# A helical minibinder against Abitram

The starting design is a 64-residue minibinder whose two helices, joined by an acidic loop, both lie against the target, the protein Abitram from Lichtheimiaceae.

Target sequence: MADDYDIQQHLDLVSSWSNDPTAYLSRYYTLHFHWDKEADVNREQAIYVRQAPNKVCILGVTSGHAALKKDDVQVIPKLEAGANVKPETVLCDIVAGDTTYAVRAHMRGKLLEYNPRMTTALIQEKAMTEGYLAIILPFHEDPSVQLKEFVSQEDFRAV

Starting design: SKKKKKKKKLFKEFDSIIKKTNDLFDEYVKVDDDDDDKKRRIRIFDKIYKKEQELEKIVDELKQ

Predicted structure:
């Protein structure tokens, strides 16, 4: 019946969240990661995408990103809203001290917006949530094509 | 039991917020790129973020 409720299924979900306060986001979003496995073996420049059920992607850098460990962090957008992106397209630069970290999209889509509330403190303290960089509407219908350069959260945690 | 009924009510509230969040994302992608719609897209995403905060509160209650 449509109004019946499988309470055991939800109890199982709640127990999976007890050790990770952001785990509830992974139930709504599918979380994927990208890093250069050959040049960035420690994943110090890893990015993430949270994909909503309607395919919209929220892209940011992981909380362990090397740029976020510096005192002087600036996020510099490189495009305007409405621009198309390709995997190699630089979305923004993160300038931290003497180092510039280019953040590439690693996917094809339309850039819908940059985070309009971005600040140094926001990305340093809340990179995985409120400190996202950009929102992209992917081209194509199939997530396995849209996010082919990314790995799943399960595969990211396994290594 | 009263505890079981409270959790069932919380899960139903959670599912309702998920449905509203889906509707907001569908609205979000329909916004055009002209100047008048840029502020509208930002406002819709602010509403999405508030729904995520509501979900977090429900999860906290369920962990008791």
């Amino acid at each position: 019946m449509a109004d019946d409720y499988d309470i055991q299924q939800h109890l199982d979900l709640v127990s999976s969240w007890s050790n990770d306060p952001t785990a509830y986001l992974s139930r709504y979003y599918t979380l994927h990661f990208h890093w250069d496995k050959e040049a960035d073996v420690n994943r110090e420049q890893a990015i993430y995408v949270r994909q909503a059920p309607n395919k919209v992607c929220i892209l940011g850098v992981t909380s362990g990103h090397a740029a976020l460990k510096k005192d002087d962090v600036q996020v510099i957008p490189k495009l305007e809203a409405g621009a198309n992106v390709k995997p190699e397209t630089v979305l923004c630069d993160i300038v931290a001290g003497d180092t510039t970290y280019a953040v590439r999209a690693h996917m094809r889509g339309k850039l819908l917006e940059y985070n309009p509330r971005m600040t140094t403190a926001l990305i340093q303290e809340k990179a995985m949530t409120e400190g996202y960089l950009a929102i992209i509407l992917p081209f194509h219908e199939d997530p396995s094509v849209q996010l082919k350069e990314f790995v799943s959260q399960e595969d990211f945690r396994a290594v | 039991s009263k505890k079981k009924k409270k959790k069932k009510k919380l899960f139903k509230e959670f599912d309702s917020i998920i449905k509203k969040t889906n509707d907001l994302f569908d609205e979000y992608v329909k916004v055009d790129d002209d100047d008048d719609d840029k502020k509208r897209r930002i406002r819709i995403f602010d509403k999405i973020y508030k729904k995520e905060q509501e979900l977090e509160k429900i999860v906290d209650e369920l962990k008791q």

Helix 1 runs from the target's N-terminal helix to a central hydrophobic patch, where binder F25 meets target Y28, Y29, A52 and V56. Helix 2 returns past target P116 and R117 and ends near target V14. All structures and binding outcomes described here are computed predictions, and none has been measured.

## The tip of helix 2 and the central patch

The mutation K63→L is predicted to be affinity-enhancing. The lysine has no steady partner, whereas the leucine rests against target V14 and S18. A nonpolar side chain probably covers this edge of the site better than a flexible, charged one. L63 is carried forward.

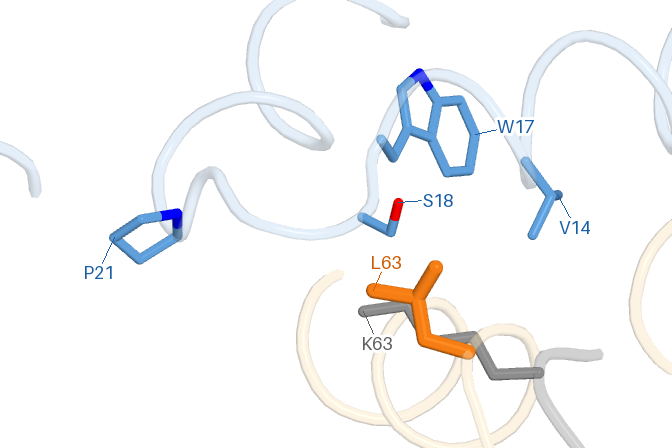
K63→L beside target V14, W17, S18 and P21, with the old side chain gray, the new one orange and target residues blue. The close-ups each come from a single predicted structure, whose polar contacts are dashed; only those that persist from model to model count as bonds in the text.

F25→W seems to enhance predicted affinity. Tryptophan keeps the phenylalanine's contacts, reaches target I58 and I135, and hydrogen-bonds to target Y29, while binder F45 gives up target I58. The larger ring, with its polar NH, plausibly suits a hydrophobic patch rimmed by tyrosines. W25 is kept.

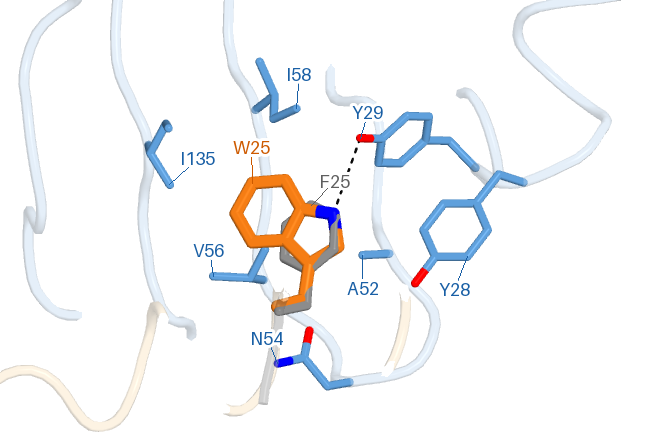
F25→W among target Y28, Y29, A52, N54, V56, I58 and I135.

## The target's tyrosines and their surroundings

In the Y49→M design, modelled binding is about as strong as in the best design so far. The tyrosine lies against target E130 and hydrogen-bonds to it, while methionine finds no lasting contact, suggesting that this interaction contributes little. Y49 stays.

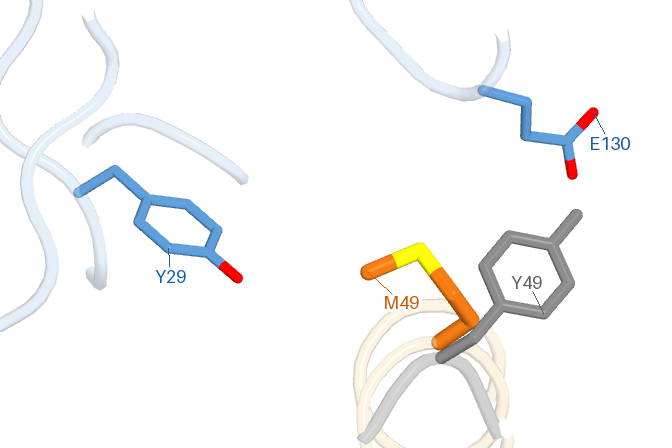
Y49→M with target Y29 and E130.

It seems that T21→I, placed in the best design so far, is unfavorable to predicted binding. Both side chains touch target Y28, but binder E52 loses its packing against target Y29. Extra bulk on a stiff, branched side chain may disturb its neighbors. The mutation is dropped.

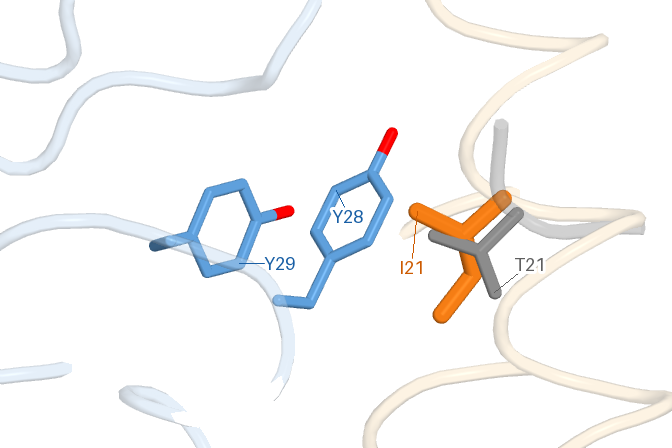
T21→I with target Y28 and Y29.

The prediction for T21→M + V59→A is enhanced affinity. M21 reaches target Y29 as well as Y28, and A59 touches target Y24 as well as W17. Binder F14 also gains target Y24. Flexible methionine may fit where isoleucine does not, and alanine may let helix 2 settle closer, but neither effect is isolated. Both mutations are kept.

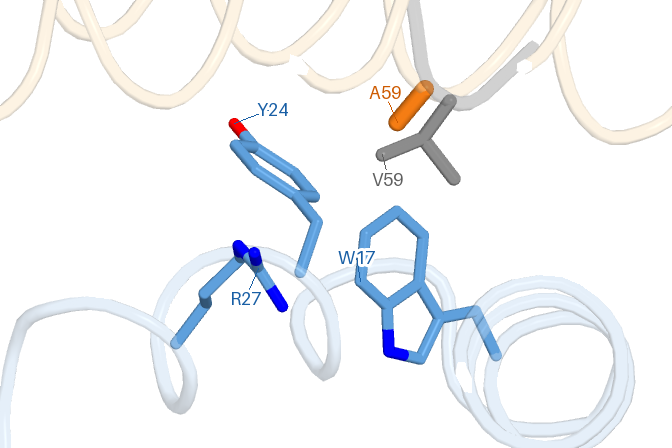
V59→A with target W17, Y24 and R27.

D26→I + E52→I seems to diminish predicted affinity sharply. Beforehand, D26 hydrogen-bonds to target N54, while E52 lies against target L25 and Y29 and hydrogen-bonds to the latter. Isoleucine side chains can form neither bond, which may explain the loss. However, the mutant cannot be placed reliably on the target, and neither mutation can be blamed alone. Both are discarded.

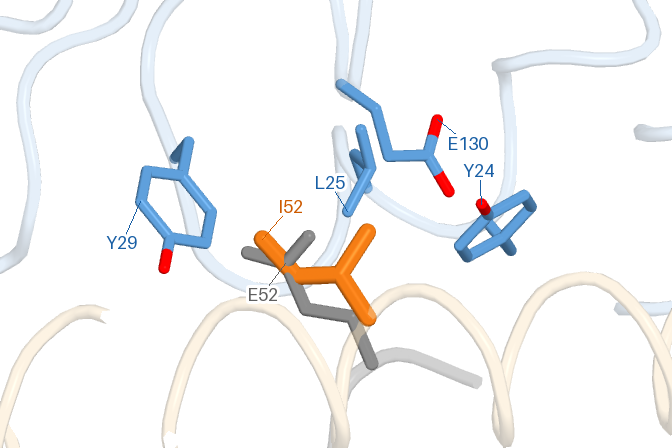
E52→I with target Y24, L25, Y29 and E130.

With F14→K, computed binding is about as strong as in the best design so far. The phenylalanine's contacts with target W17, Y24 and R27 disappear, as does the salt bridge from binder D15 to target R27. The contacts do not explain this tolerance. F14 remains.

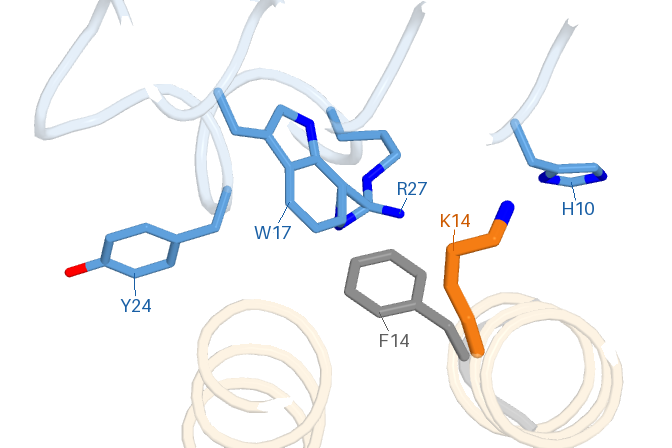
F14→K with target H10, W17, Y24 and R27.

## The target's glutamates beside helix 2

Placed in the best design so far, R41→E appears highly unfavorable to predicted binding. The arginine leans on target L112 and hydrogen-bonds to its backbone. Glutamate loses these interactions and brings a negative charge close to target E113, so repulsion probably compounds the loss. R41 is retained.

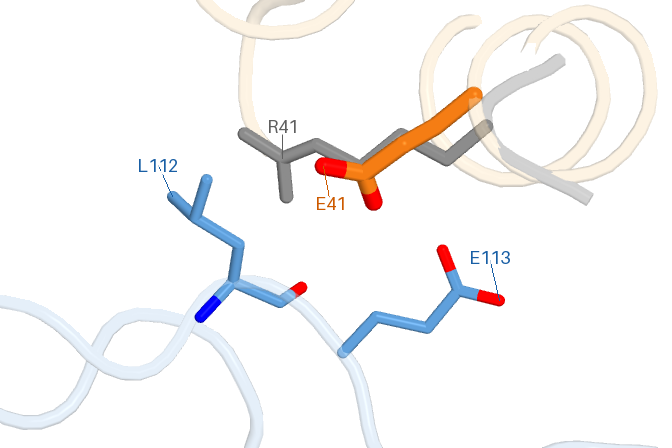
R41→E with target L112 and E113.

Y49→M, now in the background containing M21 and A59, is predicted to be affinity-neutral. Methionine again gives up target E130 without finding another partner, reinforcing the inference that this hydrogen bond is dispensable. The mutation is not adopted.

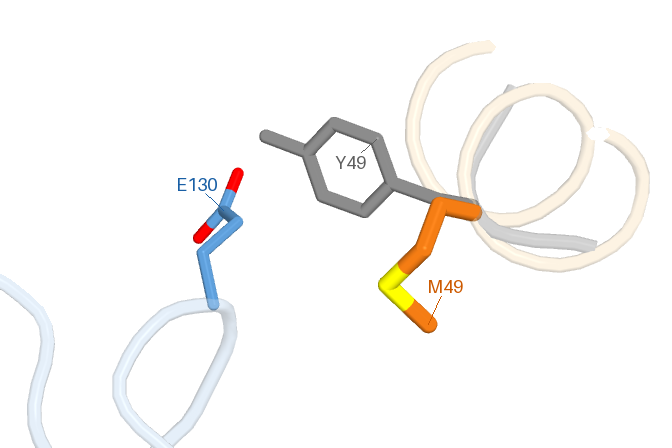
Y49→M with target E130.

## The face along helix 1

F11→L + N22→D + D26→N seems to enhance modelled affinity. Binder L11 keeps target H10 but exchanges target I7 and V14 for R27. D22 still hydrogen-bonds to target Y28, with packing in place of the asparagine's backbone hydrogen bond, and N26 preserves the bond to target N54. These modest rearrangements do not single out a cause. All three mutations are carried forward.

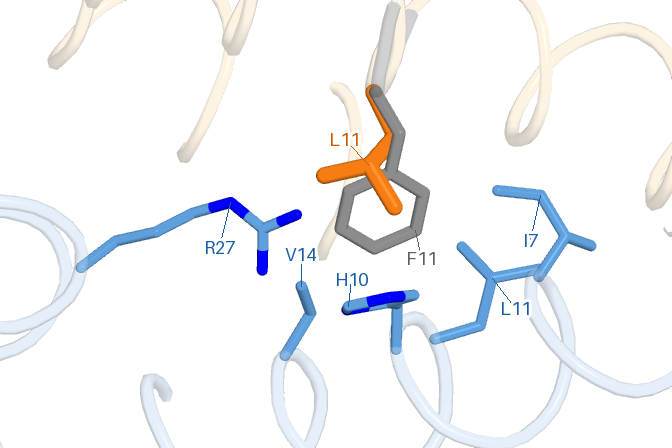
Binder F11→L with target I7, H10, L11, V14 and R27.

The K4→L + I42→V design is expected to bind about as strongly as the best design so far. K4 only grazes the target's N-terminal helix, whereas leucine settles against target I7. Valine keeps target P116 and adds a backbone hydrogen bond to target E113. These peripheral gains apparently matter little, and neither mutation is kept.

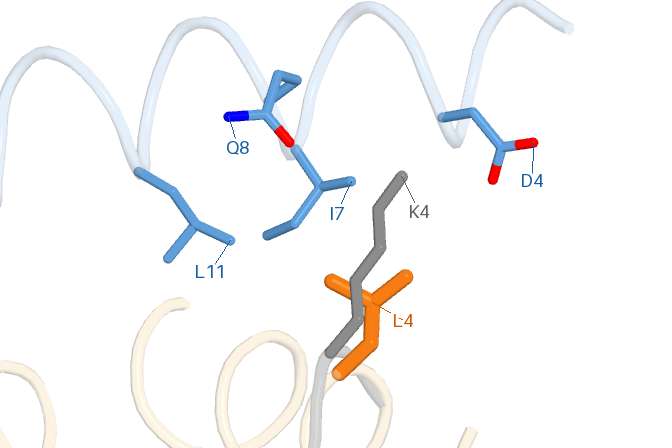
K4→L with target D4, I7, Q8 and L11.

It seems that K4→L + W25→F is inconsequential for predicted binding. L4 meets target I7 and L11, while F25 stays in the central patch but loses target I135 and the hydrogen bond to target Y29. Gains may offset losses, or tryptophan may matter less in this background. K4 and W25 remain.

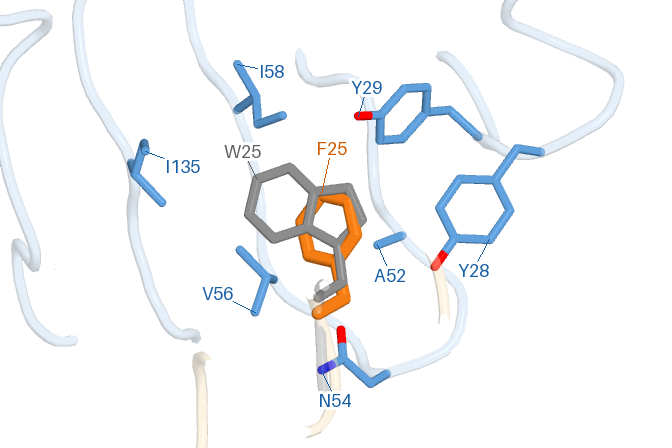
W25→F among target Y28, Y29, A52, N54, V56, I58 and I135.

D22→H + I42→V + Y49→E is computed to be affinity-neutral. Histidine preserves the hydrogen bond to target Y28 and also touches target P53, while valine stays on target P116. E49 trades target E130 for a salt bridge with target R117. The new interactions may simply be worth as much as the old, and the set is not adopted.

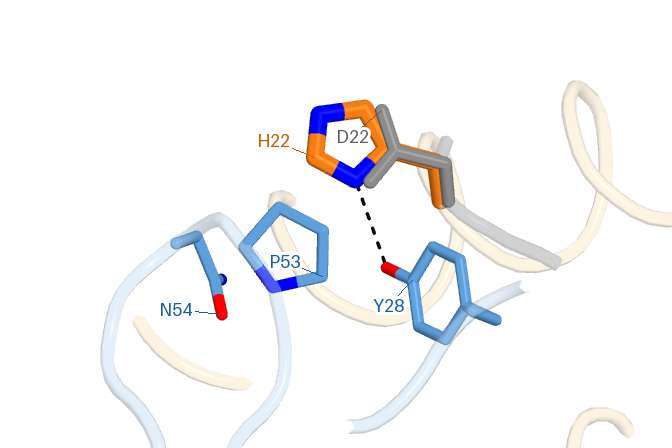
D22→H with target Y28, P53 and N54.

In the binder, Y28→H + Y49→R seems to leave predicted affinity intact. Histidine keeps the hydrogen bond to target E113 but loses the tyrosine's packing against target L112 and I135. Arginine leaves target E130 to lie against target Y132 and bond to the backbone of target T129, possibly compensating. Both binder tyrosines stay.

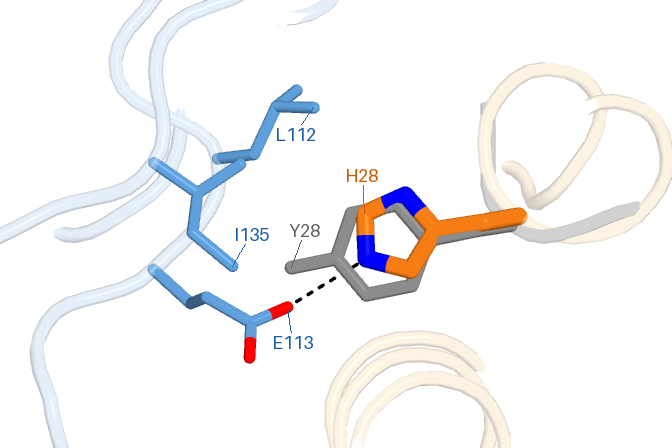
Binder Y28→H with target L112, E113 and I135.

## The target loop at P116 and R117

With I42→V alone, modelled binding roughly matches that of the best design so far. Either side chain rests on target P116, so isoleucine's extra carbon appears unnecessary. I42 is left in place.

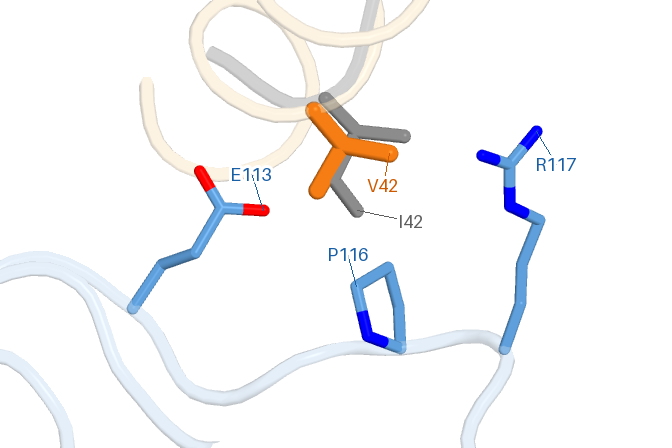
I42→V with target E113, P116 and R117.

Introduced into the best design so far, D46→S appears to make little difference to predicted binding. Aspartate forms a salt bridge with target R117, which serine scarcely reaches. Water competes for charged groups at an interface's edge, which may explain the small cost. D46 stays.

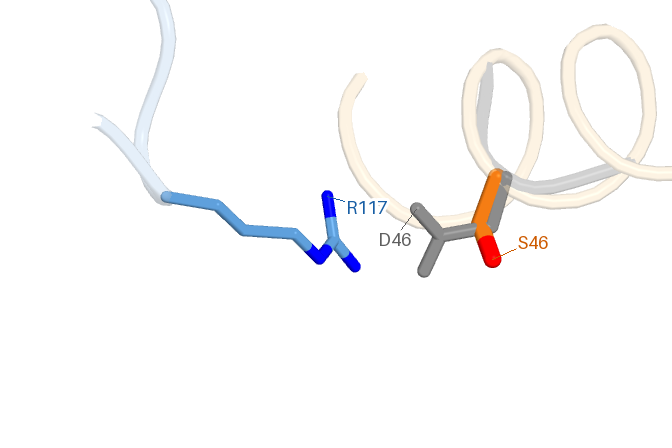
D46→S with target R117.

## The interface as a whole

The best design overall carries F11→L + T21→M + N22→D + F25→W + D26→N + V59→A + K63→L. It is predicted to bind far better than the starting design, and its interface is modelled with confidence.

Final design: SKKKKKKKKLLKEFDSIIKKMDDLWNEYVKVDDDDDDKKRRIRIFDKIYKKEQELEKIADELLQ

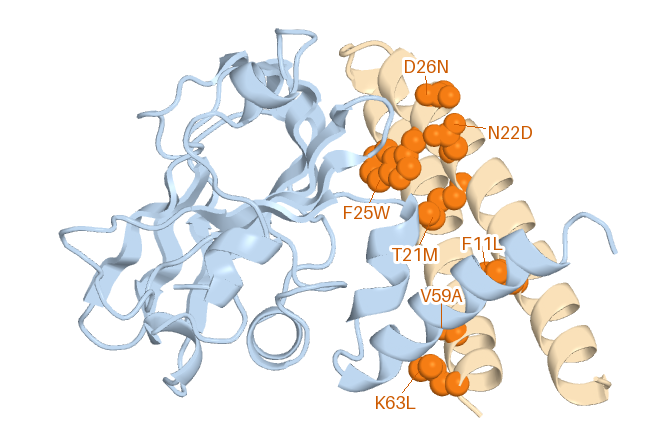
The final complex, with the target pale blue, the binder pale orange and side chains that differ from the start as orange spheres.

The predictions favor a large aromatic residue at binder position 25, where tryptophan spans the central patch and bonds to target Y29, although phenylalanine serves alongside L4. They also favor leucine at position 63, against target V14 and S18. Flexible M21 and small A59 are supported as a pair, and binder L11, D22 and N26 as a group. Binder positions 4, 14, 42, 46 and 49 tolerate the substitutions tried, as do 22 and 28 in combinations that preserve their hydrogen bonds.

The predictions also favor keeping arginine at binder position 41, beside target L112 and E113, and hydrogen-bonding side chains at 26 and 52, facing target N54 and Y29. They argue against glutamate at 41, isoleucine at 21, and replacing the polar residues at 26 and 52 together with isoleucine.